# Designing a nanobody against ribosome-binding factor A

The target is ribosome-binding factor A from Thermotogae, a bacterial protein that helps the small ribosomal subunit mature. The binder is a 126-residue nanobody, and both chains are numbered sequentially, without an antibody numbering scheme.

Target sequence: MASSYRKEMLESEIKKVLTVTLSSYTSYNDSLGMVSIVRVELTKDKRFATVFVSLMGPDESKKKLVKRLNEDKGIFRTAIAKNIRLFKAPEIRFKEDIGIEASLRVAQLLEKIERERTNTKDE

Starting nanobody: DVQLVESGGGLVQAGGSLRLSCAASGFTFSNYYMYWGRQAPGKGREWVSGINSNGSYTAYASSVKGRFTISRDNAKNTLYLQMNNLKPEDTALYYCVKDAASVYDDDDDDDEEDYWGQGTQVTVSS

Structure prediction before any mutation:
Amino acid sequence: MASSYRKEMLESEIKKVLTVTLSSYTSYNDSLGMVSIVRVELTKDKRFATVFVSLMGPDESKKKLVKRLNEDKGIFRTAIAKNIRLFKAPEIRFKEDIGIEASLRVAQLLEKIERERTNTKDE
Amino acid sequence: DVQLVESGGGLVQAGGSLRLSCAASGFTFSNYYMYWGRQAPGKGREWVSGINSNGSYTAYASSVKGRFTISRDNAKNTLYLQMNNLKPEDTALYYCVKDAASVYDDDDDDDEEDYWGQGTQVTVSS
Repeated sequence: MASSYRKEMLESEIKKVLTVTLSSYTSYNDSLGMVSIVRVELTKDKRFATVFVSLMGPDESKKKLVKRLNEDKGIFRTAIAKNIRLFKAPEIRFKEDIGIEASLRVAQLLEKIERERTNTKDE
Repeated sequence: DVQLVESGGGLVQAGGSLRLSCAASGFTFSNYYMYWGRQAPGKGREWVSGINSNGSYTAYASSVKGRFTISRDNAKNTLYLQMNNLKPEDTALYYCVKDAASVYDDDDDDDEEDYWGQGTQVTVSS
């Protein structure tokens, strides 16, 4: 429980840094479509980060974009190292966020359950 | 020895404000993420807010976002929580919390628990 606070905060911090970096990256590269970062997942040891992105366009274009982001992952890792005080910046891997509607529905259900538990238990 | 000494709690009417302070000693304060936690009567401990080591990033539980502001002063080794528009459900013992690991530690070998202070009581009356 206690160790998850920093992991969650770091995931959010990394998302913020990479969102700015991605904006600059896409402005510089006309061939990229609309890309946004959905979430960042760190491993427990914080050595690896999976960066889930949302993409617009045909499936072939999405695969090409993800491949291109992964080829340039060093740019994004450098941005983390420069902007976040860490022992070592995590290794980065970009993946397409698939099933975002299903994930949102599950998250909404969990939030509803948590509100009901909190209200019922006076929390 | 690590010490976290919370102060600033008290009895306040709903809609009121309080500012909590936490004086930290026994560690290099500026190398650690810090948190505020709370425990309402008959409830488990709940994370309220967090701040990274240099104060450039803050996060809040959804129940307090927009009402509470975490901050730190690394020159004074002090953590703060500004609580505005207080509600009866904010009634709890509020704890200053030090993350177990410094930002320079390798976390894969670290099973240590975060350090919790003694707490300061906040009571919000209707």

The site centres on the target's N-terminal helix, where Tyr5 and Met9 offer nonpolar surface among the charged Arg6, Glu13 and Lys16. Two largely basic loops lie alongside, one spanning Lys44 to Arg47 and the other carrying Arg85 and Phe87. The nanobody meets the helix mainly with CDR1 and CDR2, while its acidic CDR3 reaches the loops.

All structures and binding outcomes here are predictions, with no experimental affinity data behind them. Each variant is built on, and compared with, the parent sequence, meaning the best design so far. Mutations always refer to the nanobody.

## 1. Tyr57Phe

Tyr57, in CDR2, lies against target Met9, Ser12, Glu13 and Lys16. The variant is a better predicted binder and becomes the parent sequence.

Phenylalanine keeps the same neighbours. The ring seems to be what matters, and removing the hydroxyl may spare the cost of partly burying a polar group that has no hydrogen bond to the target.

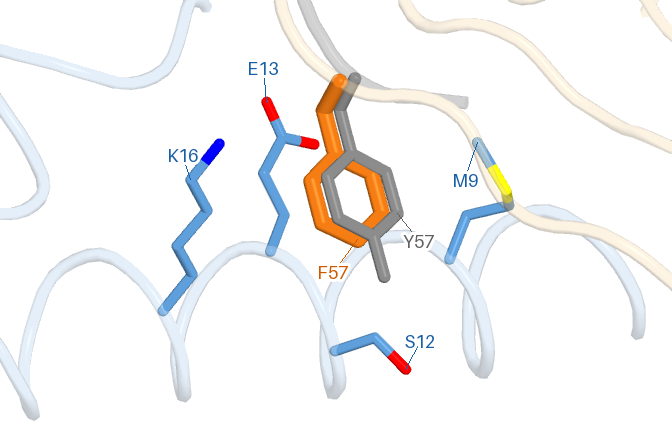
Tyr57Phe beside target Met9, Ser12, Glu13 and Lys16, with the old side chain gray, the new one orange and target residues blue. Dashes in these pictures mark polar contacts in a single prediction; the description keeps to bonds found in a majority of the models.

## 2. Phe57Tyr + Ala101Val

Phe57 covers the target helix, while Ala101 in CDR3 only grazes target Arg6. Together these mutations give a poorer predicted binder, and neither is kept.

Tyr57 makes the same contacts, and Val101 is still only marginally in touch with Arg6. Restoring the hydroxyl probably undoes the earlier gain, but the valine's share cannot be separated.

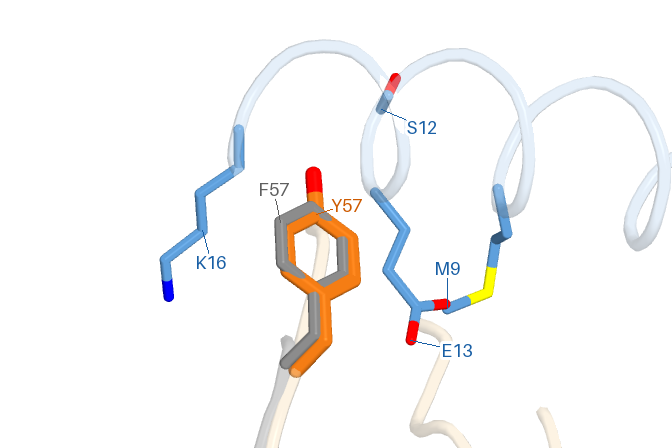
Phe57Tyr with target Met9, Ser12, Glu13 and Lys16.

## 3. Ala101Gly + Tyr104Glu

Both positions are in CDR3, where Ala101 brushes target Arg6 and Tyr104 hydrogen-bonds to target Arg85. This is a better predicted binder, so both mutations join the parent sequence.

Glu104 forms a salt bridge with Arg85, adding charge complementarity where there was a neutral partner. That is a plausible source of the gain, although Gly101, still peripheral, could help by letting the loop bend differently.

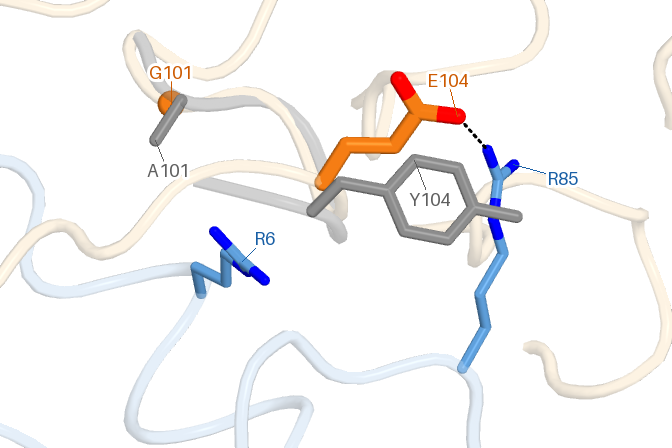
Tyr104Glu and Ala101Gly with target Arg6 and Arg85.

## 4. Asp106Ala + Asp114Asn

In CDR3, Asp106 forms a salt bridge with target Arg47 and rests on target Phe87. Asp114 lies against target Ser3 and hydrogen-bonds to it. The result is a better predicted binder, and both mutations are carried forward.

Ala106 gives up the salt bridge but stays on Phe87. Asn114 keeps the Ser3 contacts, and the nanobody's framework Trp116 now meets target Tyr5. Removing charge near aromatic surface may make burial easier, though neither mutation is tested alone.

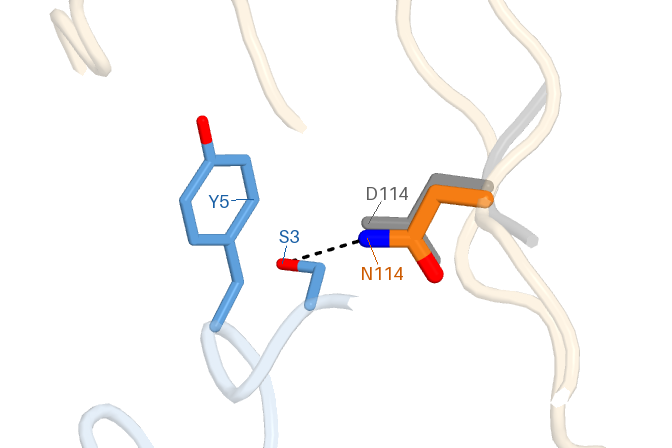
Asp114Asn with target Ser3 and Tyr5.

## 5. Gly50Phe + Phe57Leu

Gly50, in CDR2, has a glancing contact with target Met9, which Phe57 also covers. The pair makes a far poorer predicted binder and is discarded.

The complex cannot be modelled reliably, so the new contacts are unknown. A ring in place of glycine could crowd the helix, and leucine lacks the flat face of Phe57. Either could contribute.

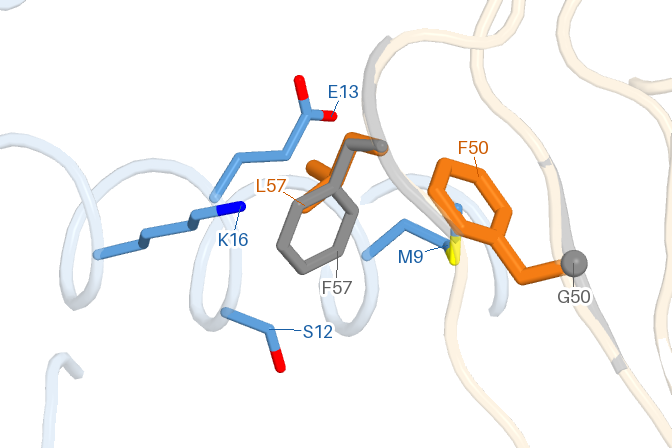
Phe57Leu and Gly50Phe laid onto the parent's pose, with target Met9, Ser12, Glu13 and Lys16.

## 6. Ile51Met + Val103Ile

Ile51 in CDR2 skims target Met9. Val103 in CDR3 leans on target Arg85 and shares a backbone-to-backbone hydrogen bond with target Phe87. The variant is a poorer predicted binder, leaving the parent sequence unchanged.

Both new residues keep the old contacts. Elsewhere, nanobody Asp110 gains contact with target Lys44 and a salt bridge to target Lys46, while nanobody Asn31 loses its hydrogen bond to Arg85. The larger isoleucine may disturb the fit around that arginine, but the cause is uncertain.

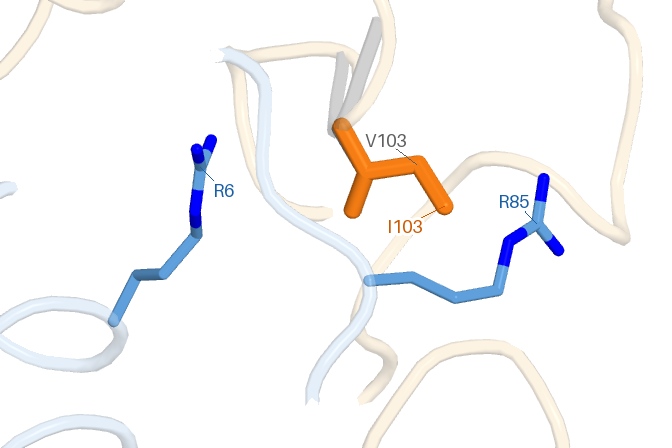
Val103Ile with target Arg6 and Arg85.

## 7. Gly50Arg + Ile51Thr

These adjacent CDR2 residues both sit at the fringe of target Met9. Replacing them yields a far poorer predicted binder, which is set aside.

The nanobody adopts a different pose. Arg50 forms a salt bridge with target Glu41 and touches target Phe52, but lies near the like charge of target Arg39. Thr51 has no stable partner. Both variants with a large residue at position 50 fare badly, suggesting little room there, although each carries a second mutation.

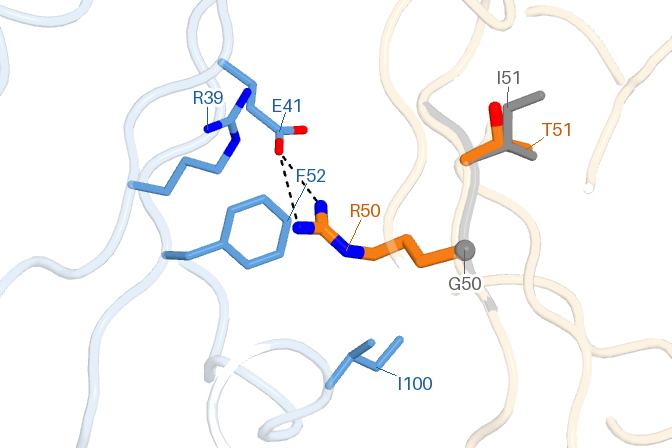
Gly50Arg and Ile51Thr, with the parent laid onto the new pose, near target Arg39, Glu41, Phe52 and Ile100.

## 8. Phe57Tyr + Glu104Tyr

Phe57 lies along the target helix, and Glu104 pairs with target Arg85. With tyrosine restored at both positions, the nanobody is a far poorer predicted binder, and the parent sequence stands.

No dependable pose emerges. The loss agrees with the earlier preference for phenylalanine at 57 and is consistent with a useful salt bridge at 104, without revealing how much each matters.

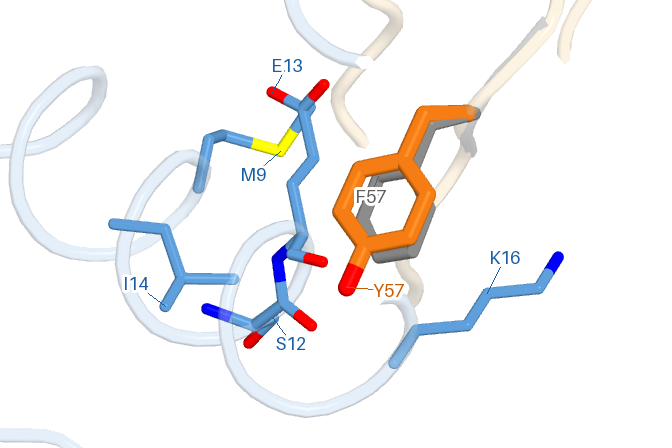
Phe57Tyr laid onto the parent's pose, with target Met9, Ser12, Glu13, Ile14 and Lys16.

## 9. Ala106Tyr + Asn114Asp

Ala106 rests on target Phe87, and Asn114 hydrogen-bonds to target Ser3. This combination is a poorer predicted binder and is not retained.

Tyr106 touches Phe87 and target Arg47, hydrogen-bonding to the latter, and nanobody Tyr35 gains contact with target Met9. However, Asp114 only brushes Ser3 and target Tyr5, and nanobody Trp116 leaves Tyr5. The Trp116 contact thus arrives with Asn114 and departs with it, hinting that the neutral amide helps seat this edge, although position 106 changes both times.

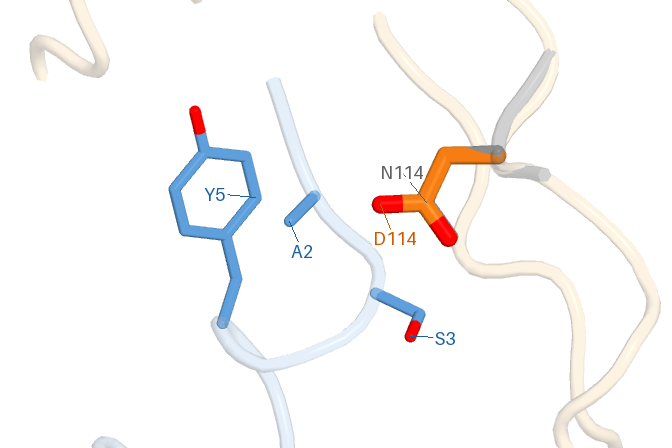
Asn114Asp, with the parent laid onto the new pose, near target Ala2, Ser3 and Tyr5.

## 10. Ser30Thr + Asp107Glu

Ser30 in CDR1 makes a backbone hydrogen bond with target Arg85. Asp107 in CDR3 forms a salt bridge with target Arg6 and lies against target Lys46. The variant is about as good a predicted binder as the parent sequence, which stays in place.

Thr30 and Glu107 preserve the hydrogen bond and salt bridge. Glu107 loses Lys46, but nanobody Asp110 pairs with that lysine and touches target Lys44. These conservative mutations appear to redistribute contacts with little net effect.

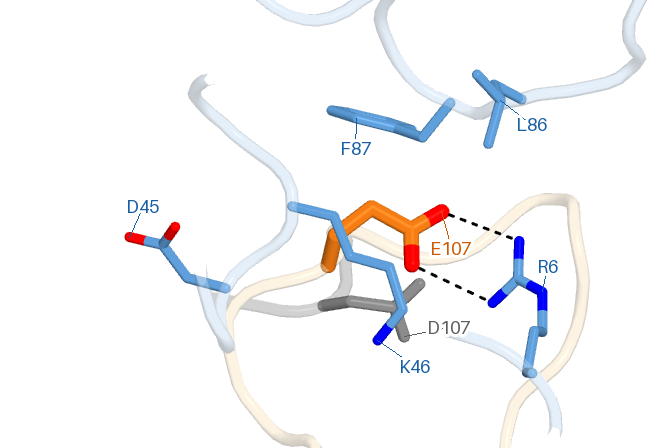
Asp107Glu with target Arg6, Asp45, Lys46, Leu86 and Phe87.

## 11. Asn52Lys + Val103Asp

Asn52 in CDR2 hydrogen-bonds to target Glu13, while Val103 holds the target loop at Arg85 and Phe87. What results is a far poorer predicted binder, and both mutations are dropped.

Lys52 forms a salt bridge with Glu13, but the pose shifts and Asp103 leaves the loop for a backbone hydrogen bond with target Arg6. Nanobody Ser30 and Asn31 lose their bonds to Arg85, and nanobody Tyr33 loses its bond to Glu13. New contacts from nanobody Tyr35 to target Met9 and nanobody Asp107 to Phe87 apparently cannot compensate. An added charge pair can come at the expense of the surrounding network.

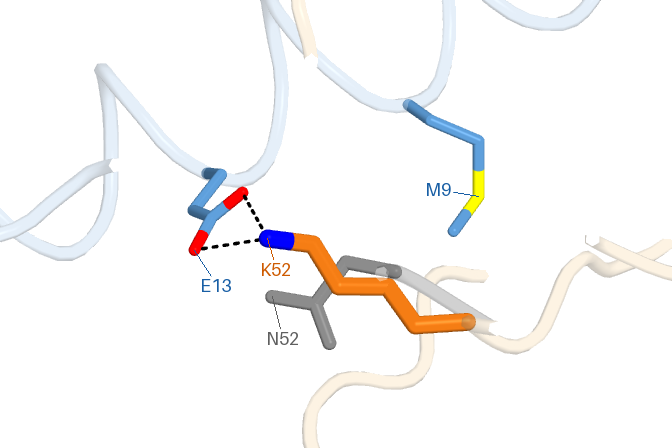
Asn52Lys with target Met9 and Glu13.

## 12. Asp99Pro

Asp99, at the base of CDR3, sits against target Arg6. This single mutation produces a far poorer predicted binder and is rejected.

The model offers no trustworthy arrangement of the complex. Proline removes a negative charge near the arginine and constrains the backbone, so the cause could be electrostatics, loop shape or both.

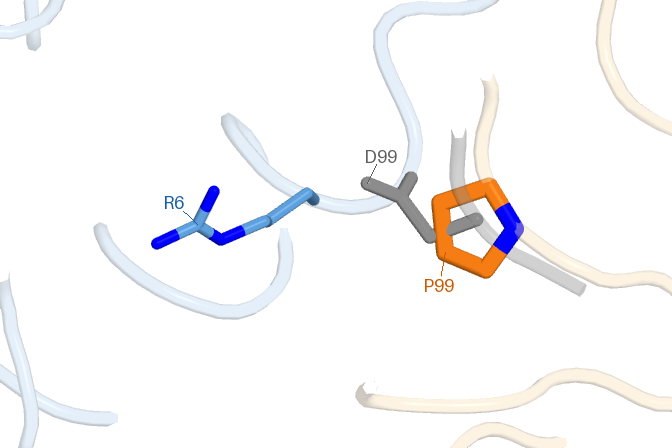
Asp99Pro laid onto the parent's pose, with target Arg6.

## 13. Asp99Asn

The same aspartate beside target Arg6 now becomes an amide of similar size. This too is a far poorer predicted binder, so Asp99 stays.

Again the pose is unresolved. Since asparagine nearly preserves the shape, the carboxylate itself appears important. It shows no salt bridge in the parent, so it may act through longer-range attraction or by organizing CDR3.

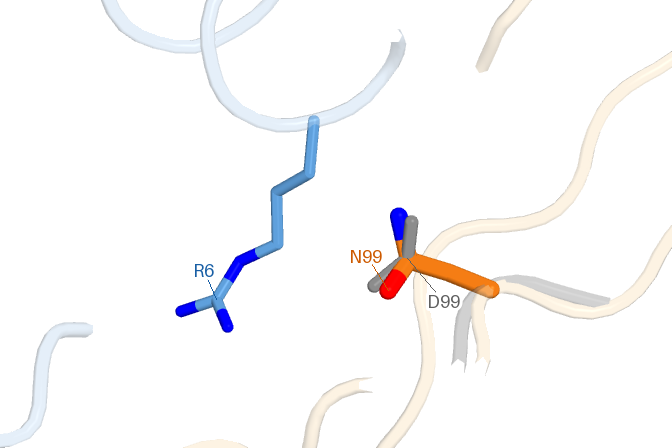
Asp99Asn laid onto the parent's pose, with target Arg6.

## 14. Tyr33Asn + Asp99Gly

Tyr33 in CDR1 spans target Arg6, Met9 and Glu13, hydrogen-bonding to the glutamate, and Asp99 also meets Arg6. The double mutant is a far poorer predicted binder and goes no further.

The nanobody moves to another part of the target. Asn33 touches target Leu104 and Gln108 and bonds to the backbone of that leucine, while Gly99 makes no lasting contact. Losing Asp99 could be explanation enough, so the value of Tyr33 is inferred mainly from its central position.

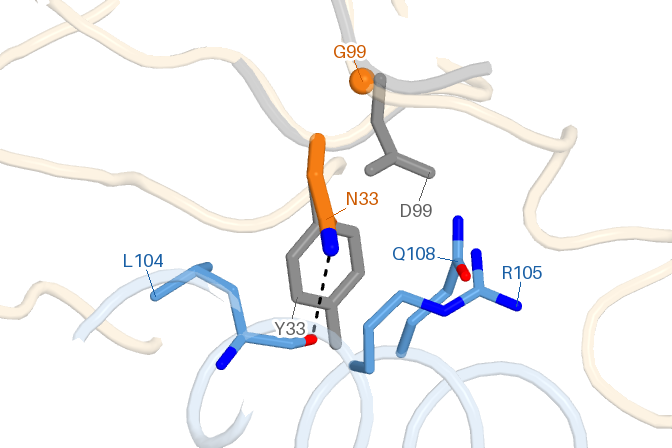
Tyr33Asn and Asp99Gly, with the parent laid onto the new pose, near target Leu104, Arg105 and Gln108.

## 15. Asn114Arg

Asn114 nestles against target Ser3 and hydrogen-bonds to it. With arginine here, the variant is a far poorer predicted binder, and asparagine is retained.

No binding mode is predicted with confidence. Arginine may be too long for this spot, and its positive charge may be unwelcome on a largely basic site.

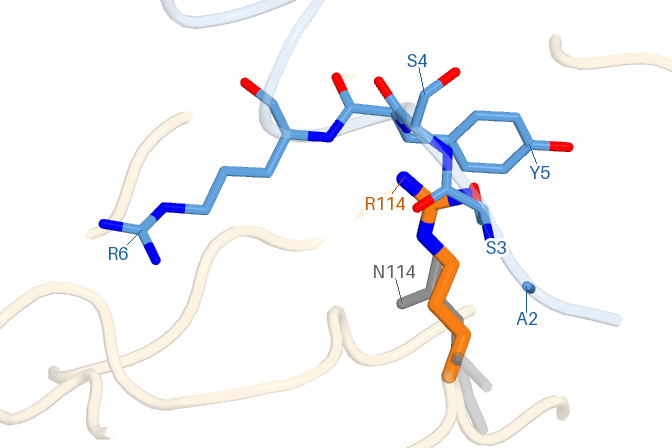
Asn114Arg laid onto the parent's pose, with target Ala2, Ser3, Ser4, Tyr5 and Arg6.

## 16. Asn52Leu + Ser102Asp

Asn52 hydrogen-bonds to target Glu13, and Ser102 in CDR3 lightly touches target Arg6. The variant is a far poorer predicted binder and is not adopted.

Its placement on the target is uncertain. Leucine cannot hydrogen-bond to Glu13, and the lysine variant also fared badly, so a small polar residue may fit best. Asp102 could also be responsible, perhaps by adding charge to an already acidic loop.

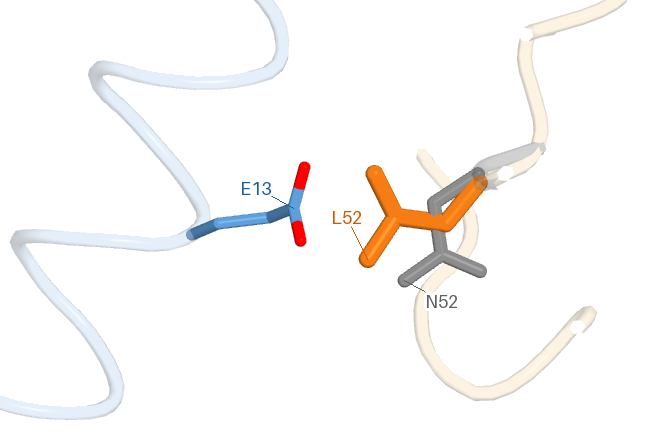
Asn52Leu laid onto the parent's pose, with target Glu13.

## The resulting design

The best design is variant 4, carrying Tyr57Phe + Ala101Gly + Tyr104Glu + Asp106Ala + Asp114Asn. It is a far better predicted binder than the starting nanobody, and its interface is modelled with confidence.

Final nanobody: DVQLVESGGGLVQAGGSLRLSCAASGFTFSNYYMYWGRQAPGKGREWVSGINSNGSFTAYASSVKGRFTISRDNAKNTLYLQMNNLKPEDTALYYCVKDAGSVEDADDDDDEENYWGQGTQVTVSS

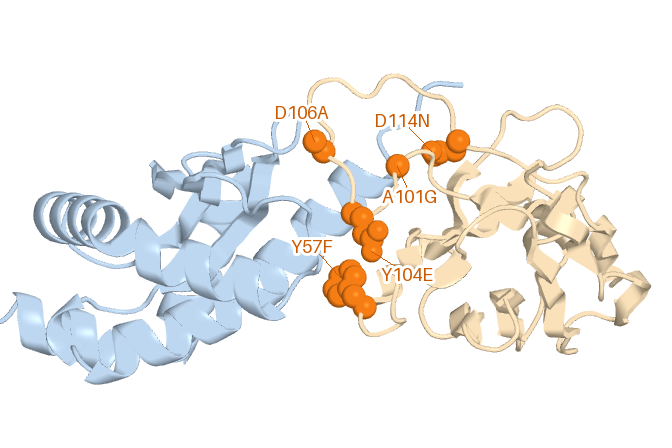
The whole final complex, with the target pale blue, the nanobody pale orange and the side chains that differ from the start as orange spheres.

## What this target wants from a binder

Along the target helix, the predictions favor aromatic cover. Nanobody Phe57 and Tyr33 lie over target Met9 and Glu13, while nanobody Tyr35, Trp47 and Trp116 meet target Tyr5. Small amides supply hydrogen bonds, from nanobody Asn52 to target Glu13 and from nanobody Asn114 to target Ser3.

Around the basic residues, they favor well-placed acids. Nanobody Asp99 and Asp107 face target Arg6, Glu104 pairs with target Arg85, and Asp111 pairs with target Lys44. Asp99 has the clearest support, and glutamate appears tolerated at 107. Nanobody Ser30 and Asn31 also bond to Arg85, and the compact, nonpolar Val103 and Ala106 suit the target loop around Phe87.

The predictions argue against replacing Asp99, restoring the hydroxyl at 57 or putting arginine at 114. Evidence from paired mutations also discourages bulk at 50, lysine or leucine at 52, and a larger or charged residue at 103. A new salt bridge is favored only when the neighbouring contacts and the overall pose survive.